User: This site is a helical surface where leucines and tyrosines lie among charged and polar side chains, so a binder has to cover greasy patches without stranding polar groups. How does a nanobody manage that on this HPt domain-containing protein from an unclassified Elusimicrobiota bacterium?

Target: MPAYKISIDRDLEDLVPAYLENRRKELPEFFALAGAGNFDQLSKAGHKLAGSGGGYGFDRLSELGRRLEELALAEDRQGLEDCLAALKDYLENLEITYS

Starting nanobody: QVQLQESGGGLVAAGGSLRLSCAASGNTSSILATGWYRQAPGKERELVASIDRIGRTNYADSVKGRFTISRDNAKNTVYLAMASLKPEDTAVYYCAADTAFPLPGGLMREDDVDYWGQGTQVTVSS

Predicted starting complex, target first:
């Protein structure tokens, strides 16, 4: 997959490494919740992710969060696995510039 | 794995001052914003003040000019200095911490709060 290019306001530079580390540390739990059928917890995680990062250059992350929430509410196991794989791919392939 | 411990609450006469402290322990490097919420009996919890990791602050209109939020990074502690206290400020005050990307101006959304303290009572007598 090509890298996801993100431009972040330089004034926000000091927030980005911790923010991304927080999101990456959540991934194993999200996969475990999906595998266990814990749709309520996963829906809440998706909702929170959807409210995170939007308007600062992380709009795709917010889209994935919304998608995750919707799929969890629908109890769509295959959709959840695909969405979490997309989230992992996104978080692993970011290229960030500060302007 | 963050624990938040509030202190500094109590009874004070109207016009008086208090300073609340919120000491964080555990994985404090994950915290991107810290704030104070309050809840009076029969009312919904409301954000009072917040400060993010880069120093941006936000205040409720009802406390602007009277309350000041600040951070001591060396102590992993956030303070709420409250002056010119009014009976309307009577509430349980909760420390809250957030690992999400902060909103403009350091604003917190309650739905994004990851960790809550136990709360400390502030009572302002008339």
């Amino acid at each position: 997959m090509p890298a996801y290019k993100i431009s972040i306001d330089r004034d926000l530079e000091d927030l980005v490494p911790a923010y991304l580390e927080n999101r990456r540390k959540e991934l194993p739990e999200f996969f475990a919740l999906a595998g266990a059928g814990n749709f309520d917890q996963l829906s809440k995680a998706g909702h929170k992710l959807a409210g995170s990062g939007g308007g600062y250059g992380f709009d795709r992350l917010s889209e994935l969060g919304r998608r995750l929430e919707e799929l969890a509410l629908a109890e769509d196991r295959q959709g959840l696995e695909d969405c979490l794989a997309a989230l992992k791919d996104y978080l692993e392939n970011l290229e960030i510039t500060y302007s | 794995q963050v624990q938040l411990q509030e202190s500094g609450g109590g009874l004070v006469a109207a016009g008086g001052s208090l300073r609340l402290s919120c000491a964080a322990s555990g994985n404090t490097s994950s915290i991107l914003a810290t704030g104070w919420y309050r809840q009076a009996p029969g009312k919904e919890r409301e954000l009072v003040a917040s400060i993010d990791r880069i120093g941006r602050t936000n205040y409720a209109d009802s406390v602007k000019g009277r309350f000041t939020i600040s951070r001591d990074n060396a102590k992993n502690t956030v303070y709420l200095a409250m002056a010119s206290l009014k009976p309307e400020d009577t509430a349980v005050y909760y420390c809250a911490a957030d690992t999400a990307f902060p909103l403009p101006g350091g604003l917190m959304r309650e739905d994004d709060v990851d960790y809550w303290g136990q709360g400390t009572q502030v009572t302002v007598s008339s």

Model: The structures and outcomes here all come from prediction, with nothing measured at the bench. Numbering is sequential along each chain, not by an antibody scheme.

In the binder's CDR1, the S30 backbone hydrogen-bonds to target N22, and L32 rests on target Y19. R53 and I54 of CDR2 lie against target L15. In CDR3, T99 bonds through its backbone to target N22 and R23, and through its side chain to R23. F101 covers target L12, L15 and Y56, while D114 forms a salt bridge with target K48.

User: What do the mutations T99V and P102E do?

Model: The variant ranks lower than the starting sequence. Valine keeps the backbone bonds but lacks the hydroxyl that bonds to target R23. E102 gains contact with target G51, and L32 and I54 pick up target A18 and D14. The lost hydrogen bond may outweigh these gains, though the glutamate could also be responsible.

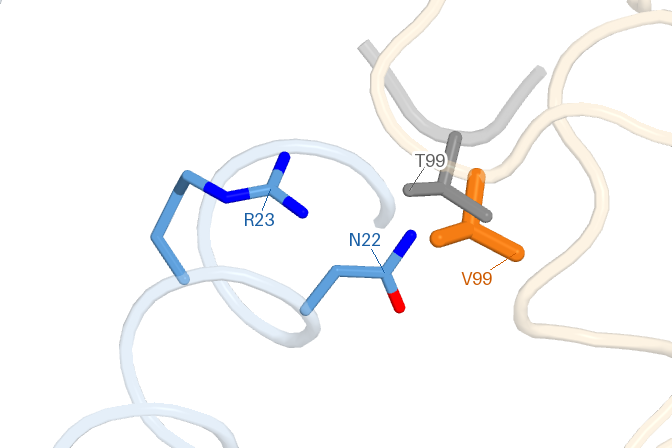
T99V is shown beside target N22 and R23, with the old side chain gray, the new one orange and target residues blue. Here and below, any dashes link polar atoms that lie close in one sampled model; only those that persist from model to model count as bonds in the text.

User: What about A100S, P102V and L103P?

Model: The ranking is essentially unchanged, so the parent sequence stays. S100, like alanine, only grazes the target. V102 settles against target S52, G55 and Y56, and P103 against L12 and L15, where the old residues just brushed Y56. The extra packing brings no net gain.

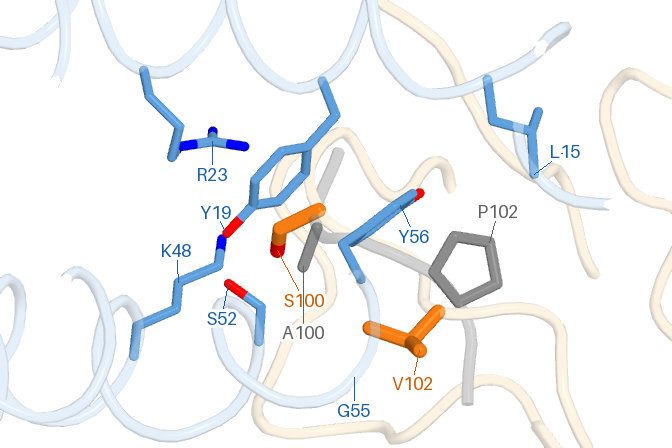
A100S and P102V are drawn with target L15, Y19, R23, S52 and Y56.

User: And I54W, T99Y, F101T and P104F?

Model: This variant scores far below the parent sequence. No reliable binding arrangement emerges, so its contacts are unknown. It swaps the T99 hydroxyl and the F101 ring away while adding bulky aromatics, and any of these changes could matter.

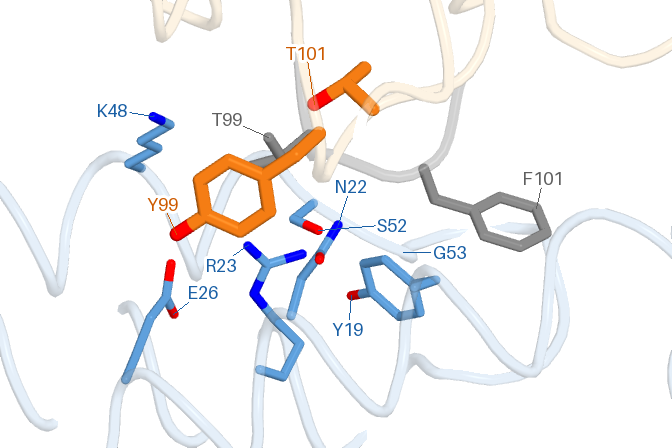
T99Y and F101T are laid onto the earlier pose near target Y19, N22, R23 and K48.

User: How do R53M, F101Y and D111I fare?

Model: The modelled interaction gets weaker, and the nanobody shifts. Y101 leaves the hydrophobic patch and hydrogen-bonds to target R23 and E26. M53 still meets target L15, and I111 reaches K44, H47 and K48. But the S30 and T99 bonds to target N22 disappear, as does L32's contact with Y19, so the new contacts seem a poor trade.

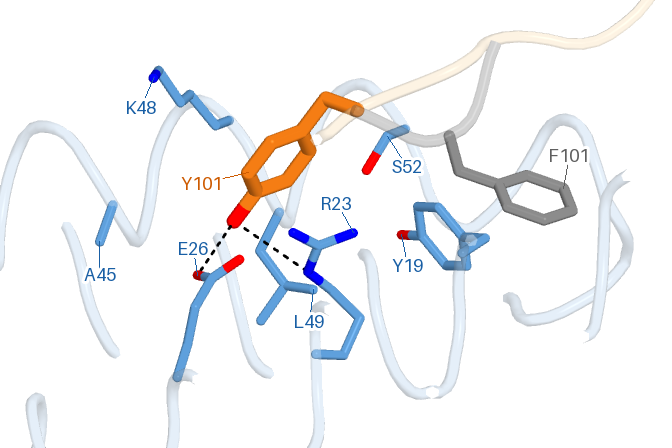
F101Y appears near target R23, E26 and K48, with the old binder laid onto the new pose.

User: What happens with T99A, A100I, L103Y and P104A?

Model: They are expected to reduce affinity sharply, and the nanobody has no dependable placement. Alanine cannot make T99's side-chain bond, and isoleucine may crowd position 100, but neither explanation is isolated.

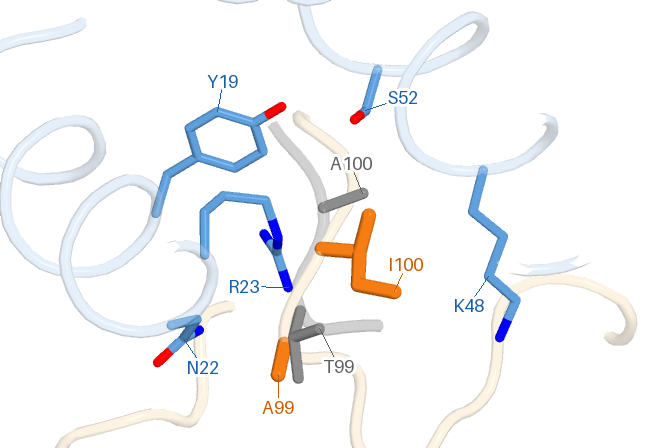
A100I and T99A are shown with target Y19, N22, R23, K48 and S52.

User: What about A100T with R109E?

Model: The pair ranks lower. T100 presses on target R23 and K48, more contact than alanine makes, and P102 gains Y56. E109 loses arginine's faint touch on target G51. Either the branched side chain or the charge reversal could be the cost.

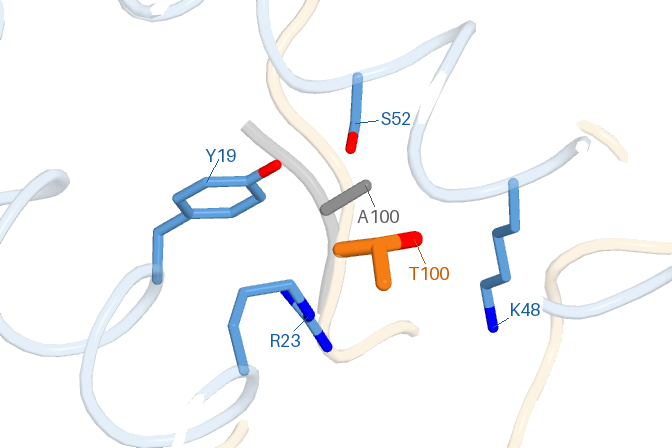
A100T is drawn among target Y19, R23, K48 and S52.

User: And L103P with D112Y?

Model: This variant ranks higher and becomes the parent sequence. P103 packs against target L12 and Y56, where leucine only skimmed Y56. D112 hardly reached target K48, whereas Y112 lies against H47 and K48 and adds a backbone hydrogen bond to K48. An aromatic ring suits histidine and lysine's hydrocarbon stem. L103P appeared earlier without net gain, which hints at the tyrosine, though its companions differed.

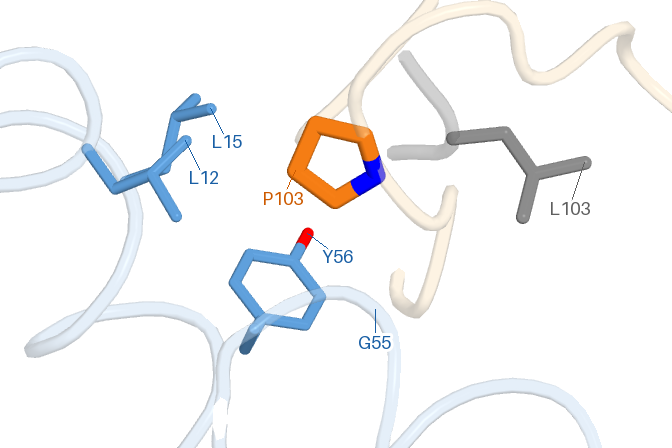
L103P is shown beside target L12, L15, G55 and Y56.

User: What do R53V and Y112E do?

Model: They weaken the modelled interaction. Valine scarcely reaches target L15, and E112 gives up the ring's packing and the backbone bond to K48. Opposite charge alone appears a poor substitute for covering that lysine, although the loss at 53 may contribute.

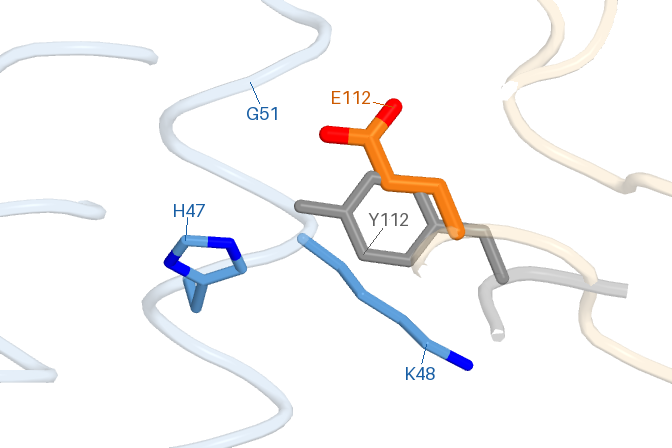
Y112E is drawn with target H47, K48 and G51.

User: How about F101G, P102A and P104A?

Model: The variant scores above the parent sequence and replaces it. The mutated residues themselves do little: G101 loses phenylalanine's backbone bond to target Y56, A102 only brushes Y56, and A104 has no lasting contact. P103 also lets go of target L12. However, T99 now packs against target N22, and D111 hydrogen-bonds to H47. A more flexible loop may let these neighbors seat better.

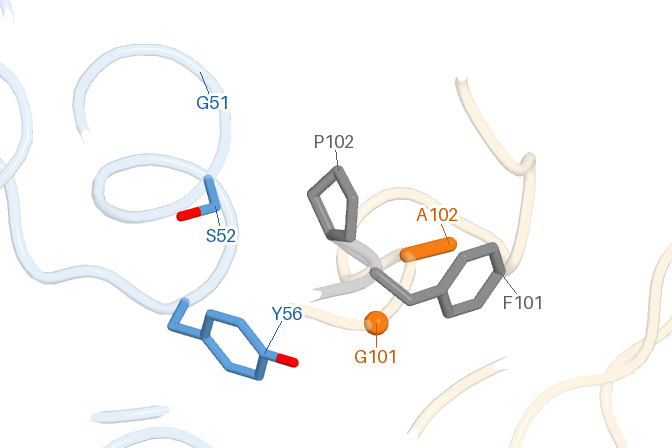
P102A and F101G appear near target G51, S52 and Y56.

User: What about T28I, I54L, A100S and G101F?

Model: It ranks about level, and nothing is carried forward. Position 28 stays off the target, and L54 adds target D14 to L15. The backbone bond to target Y56 passes from position 100 to F101. P103 gains L12 and L15 but loses G55, while T99's packing on N22 and D111's bond to H47 go. These changes appear to cancel.

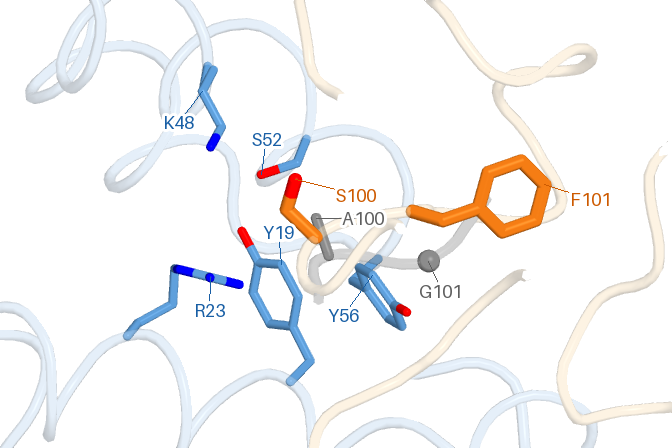
A100S and G101F are shown with target Y19, R23, K48, S52 and Y56.

User: And just T34S with A100S?

Model: The modelled interaction holds steady, so the parent sequence stays. Neither residue at 34 engages the target. S100 keeps the backbone bond to target Y56 but not alanine's packing on Y19, a swap that seems tolerated.

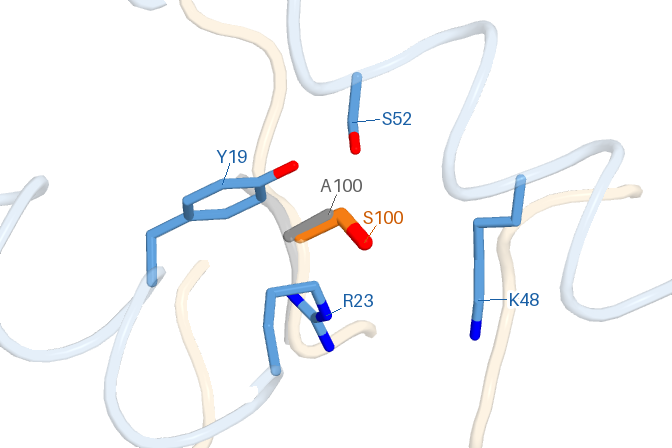
A100S is drawn beside target Y19, R23, K48 and S52.

User: What do L32A, D52A and R56K do?

Model: The variant ranks much lower, with no trustworthy pose. Binder L32 covers target A18 and Y19 in the parent sequence, while binder D52 and R56 only skirt the target's leucines. Shortening L32 is a plausible cause, but the other two might support CDR2's shape.

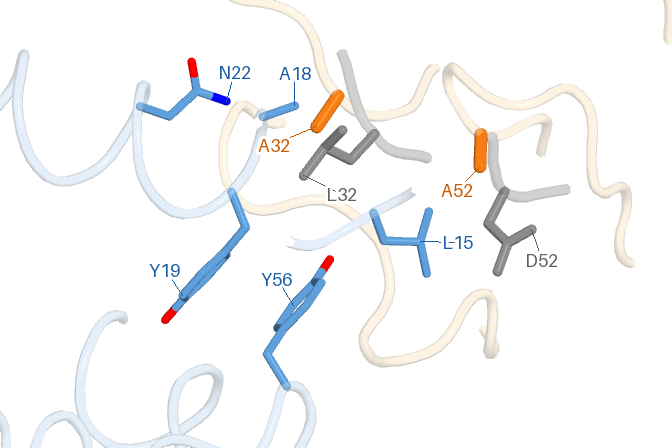
L32A and D52A are shown near target L15, A18, Y19 and N22.

User: How do R53Y, R56S, P103T and D111T fare?

Model: A large drop in affinity is predicted, and the complex is too uncertain to read. The mutations replace the residues meeting target L15, G55, Y56 and H47 all at once, so the loss cannot be assigned.

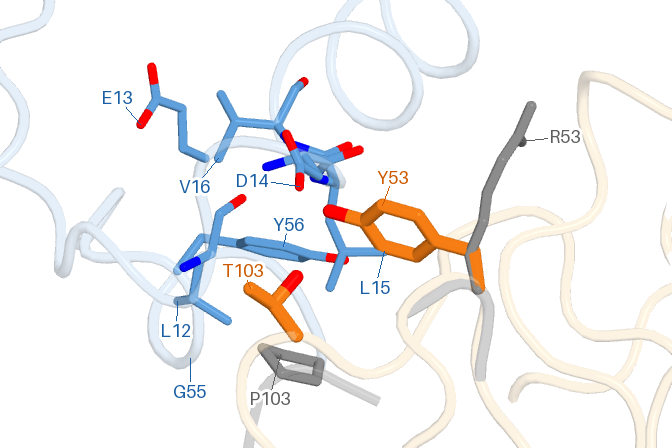
P103T and R53Y are laid onto the earlier pose near target L12, L15, G55 and Y56.

User: What about T34S, I54L, A100S and G105N?

Model: These are expected to enhance affinity, and all enter the parent sequence. L54 keeps the contact with target L15, S100 keeps the backbone bond to Y56, and S34 and N105 stay off the target. P103 regains target L12, while L32 loses A18. Since T34S with A100S was neutral, I54L, G105N or the combination probably matters, but the contacts do not clearly say why.

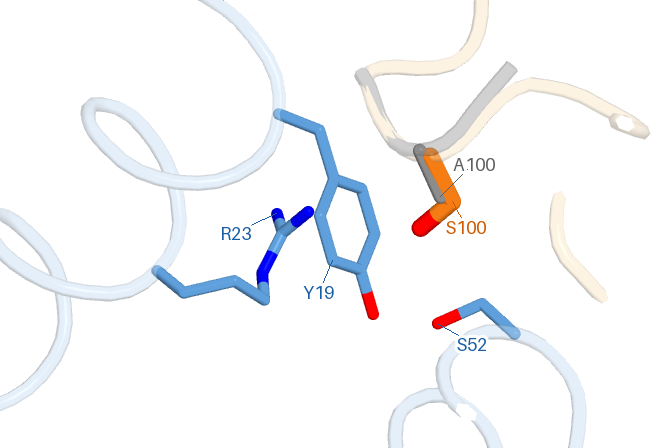
A100S appears with target Y19, R23 and S52.

User: And R53G with P103M?

Model: The modelled interaction gets much weaker. Glycine has no side chain to lay on target L15, and M103 abandons proline's place on L12, G55 and Y56. T99 loses its side-chain bond to target R23 and its packing on N22, and S100's backbone bond moves from Y56 to R23. New touches on target A18 and D11 evidently do not compensate.

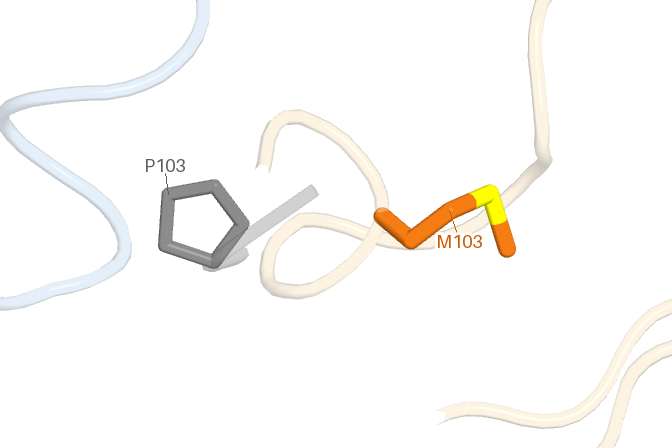
P103M is shown with the old binder laid onto the new pose, and no target residue lies close enough to draw.

User: What happens with T99M, Y112R and D114G?

Model: It scores far below the parent sequence and finds no convincing pose. The hydroxyl for target R23, the ring on H47 and K48, and the salt bridge to K48 are all removed. Arginine may also be repelled by that lysine.

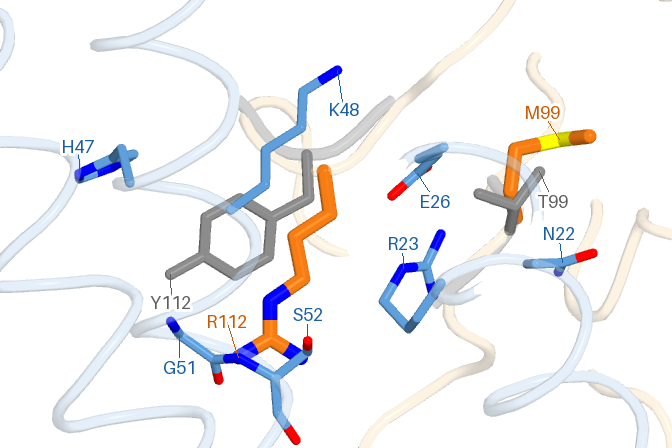
T99M and Y112R are laid onto the earlier pose near target N22, R23, H47 and K48.

User: How about T99Q, S100Q and G101A?

Model: The variant ranks far lower. The backbone bonds at 99 and 100 survive, Q100 reaches target S52, and A101 meets L15. Yet Q99 reproduces neither threonine's side-chain bond to R23 nor its packing on N22, suggesting that polarity needs the proper reach.

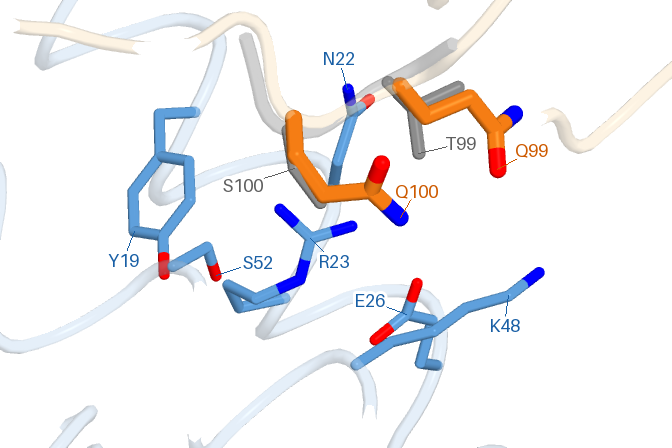
T99Q and S100Q are drawn with target Y19, N22, R23 and S52.

User: What do T99Y and G101N do?

Model: They are expected to reduce affinity greatly. Y99 retains the backbone bonds and the packing on target N22, but loses the side-chain bond to R23. N101 adds contact with target S52, and L32 regains A18. The missing bond is again a suspect, as is losing glycine's flexibility.

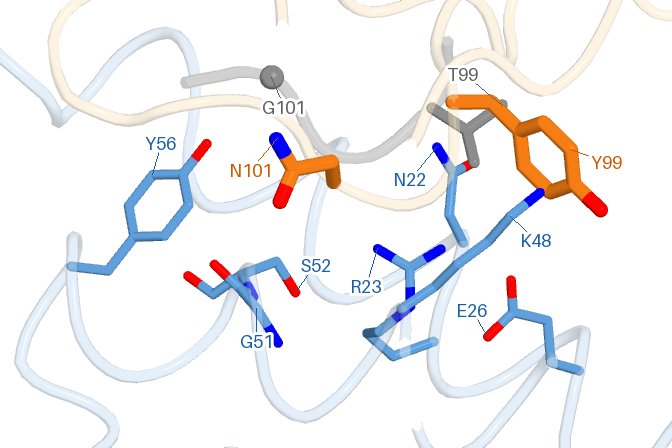
T99Y and G101N appear near target N22, R23, S52 and Y56.

User: And R56M, P103K and D111W?

Model: This variant ranks much lower. K103 leaves the patch of target L12, G55 and Y56, a poor setting for a charge. W111 packs against target H47 in place of hydrogen-bonding, binder M56 loses a faint touch on L15, and T99 no longer packs on N22. Losing proline's contacts probably contributes.

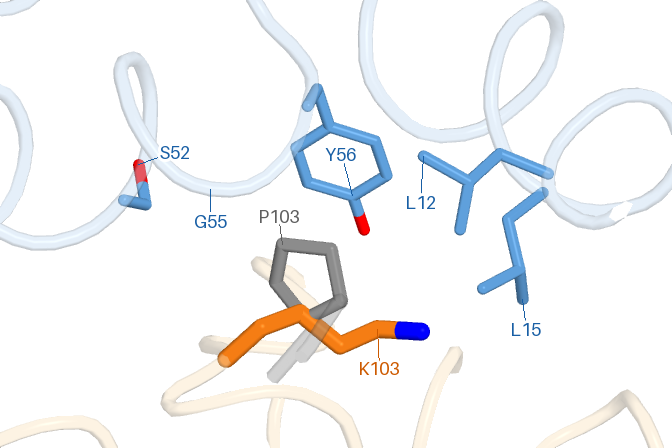
P103K is shown with target L12, L15, S52, G55 and Y56.

User: Which design is best overall, and what does this target want?

Model: The best carries T34S, I54L, A100S, F101G, P102A, L103P, P104A, G105N and D112Y. It ranks far higher than the start, and its interface is predicted with confidence.

Final nanobody: QVQLQESGGGLVAAGGSLRLSCAASGNTSSILASGWYRQAPGKERELVASIDRLGRTNYADSVKGRFTISRDNAKNTVYLAMASLKPEDTAVYYCAADTSGAPANGLMREDYVDYWGQGTQVTVSS

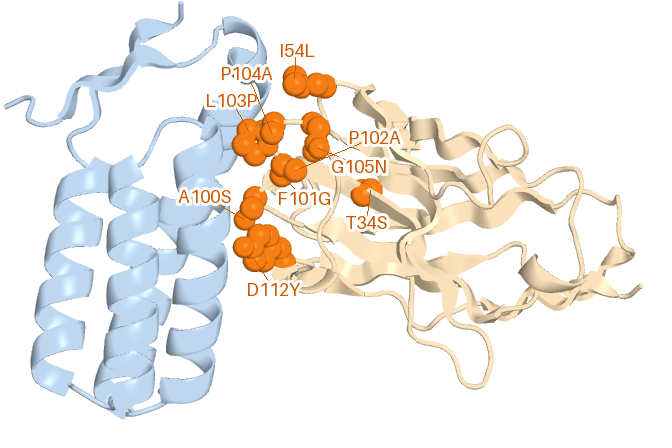
The whole final complex shows the target in pale blue, the binder in pale orange and the side chains that differ from the start as orange spheres.

Because the mutations come in groups, each position's role is an inference. The predictions favor threonine at binder 99, bonding to target N22 and R23; every variant replacing it ranks lower. They favor alanine or serine at 100, with its backbone bonded to target Y56, small residues at 101 and 102, and proline at 103 against target L12, G55 and Y56.

Around target H47 and K48, they favor an aromatic ring at binder 112, flanked by D111 for a hydrogen bond and D114 for a salt bridge. On the other side, binder S30 bonds to target N22 through its backbone, L32 covers Y19, and R53 with leucine or isoleucine at 54 covers L15.

The predictions argue against larger residues at 100, charge at 103 or 112, shortening L32 or R53, and trading the hydrogen bonds to target N22 and R23 for extra packing elsewhere.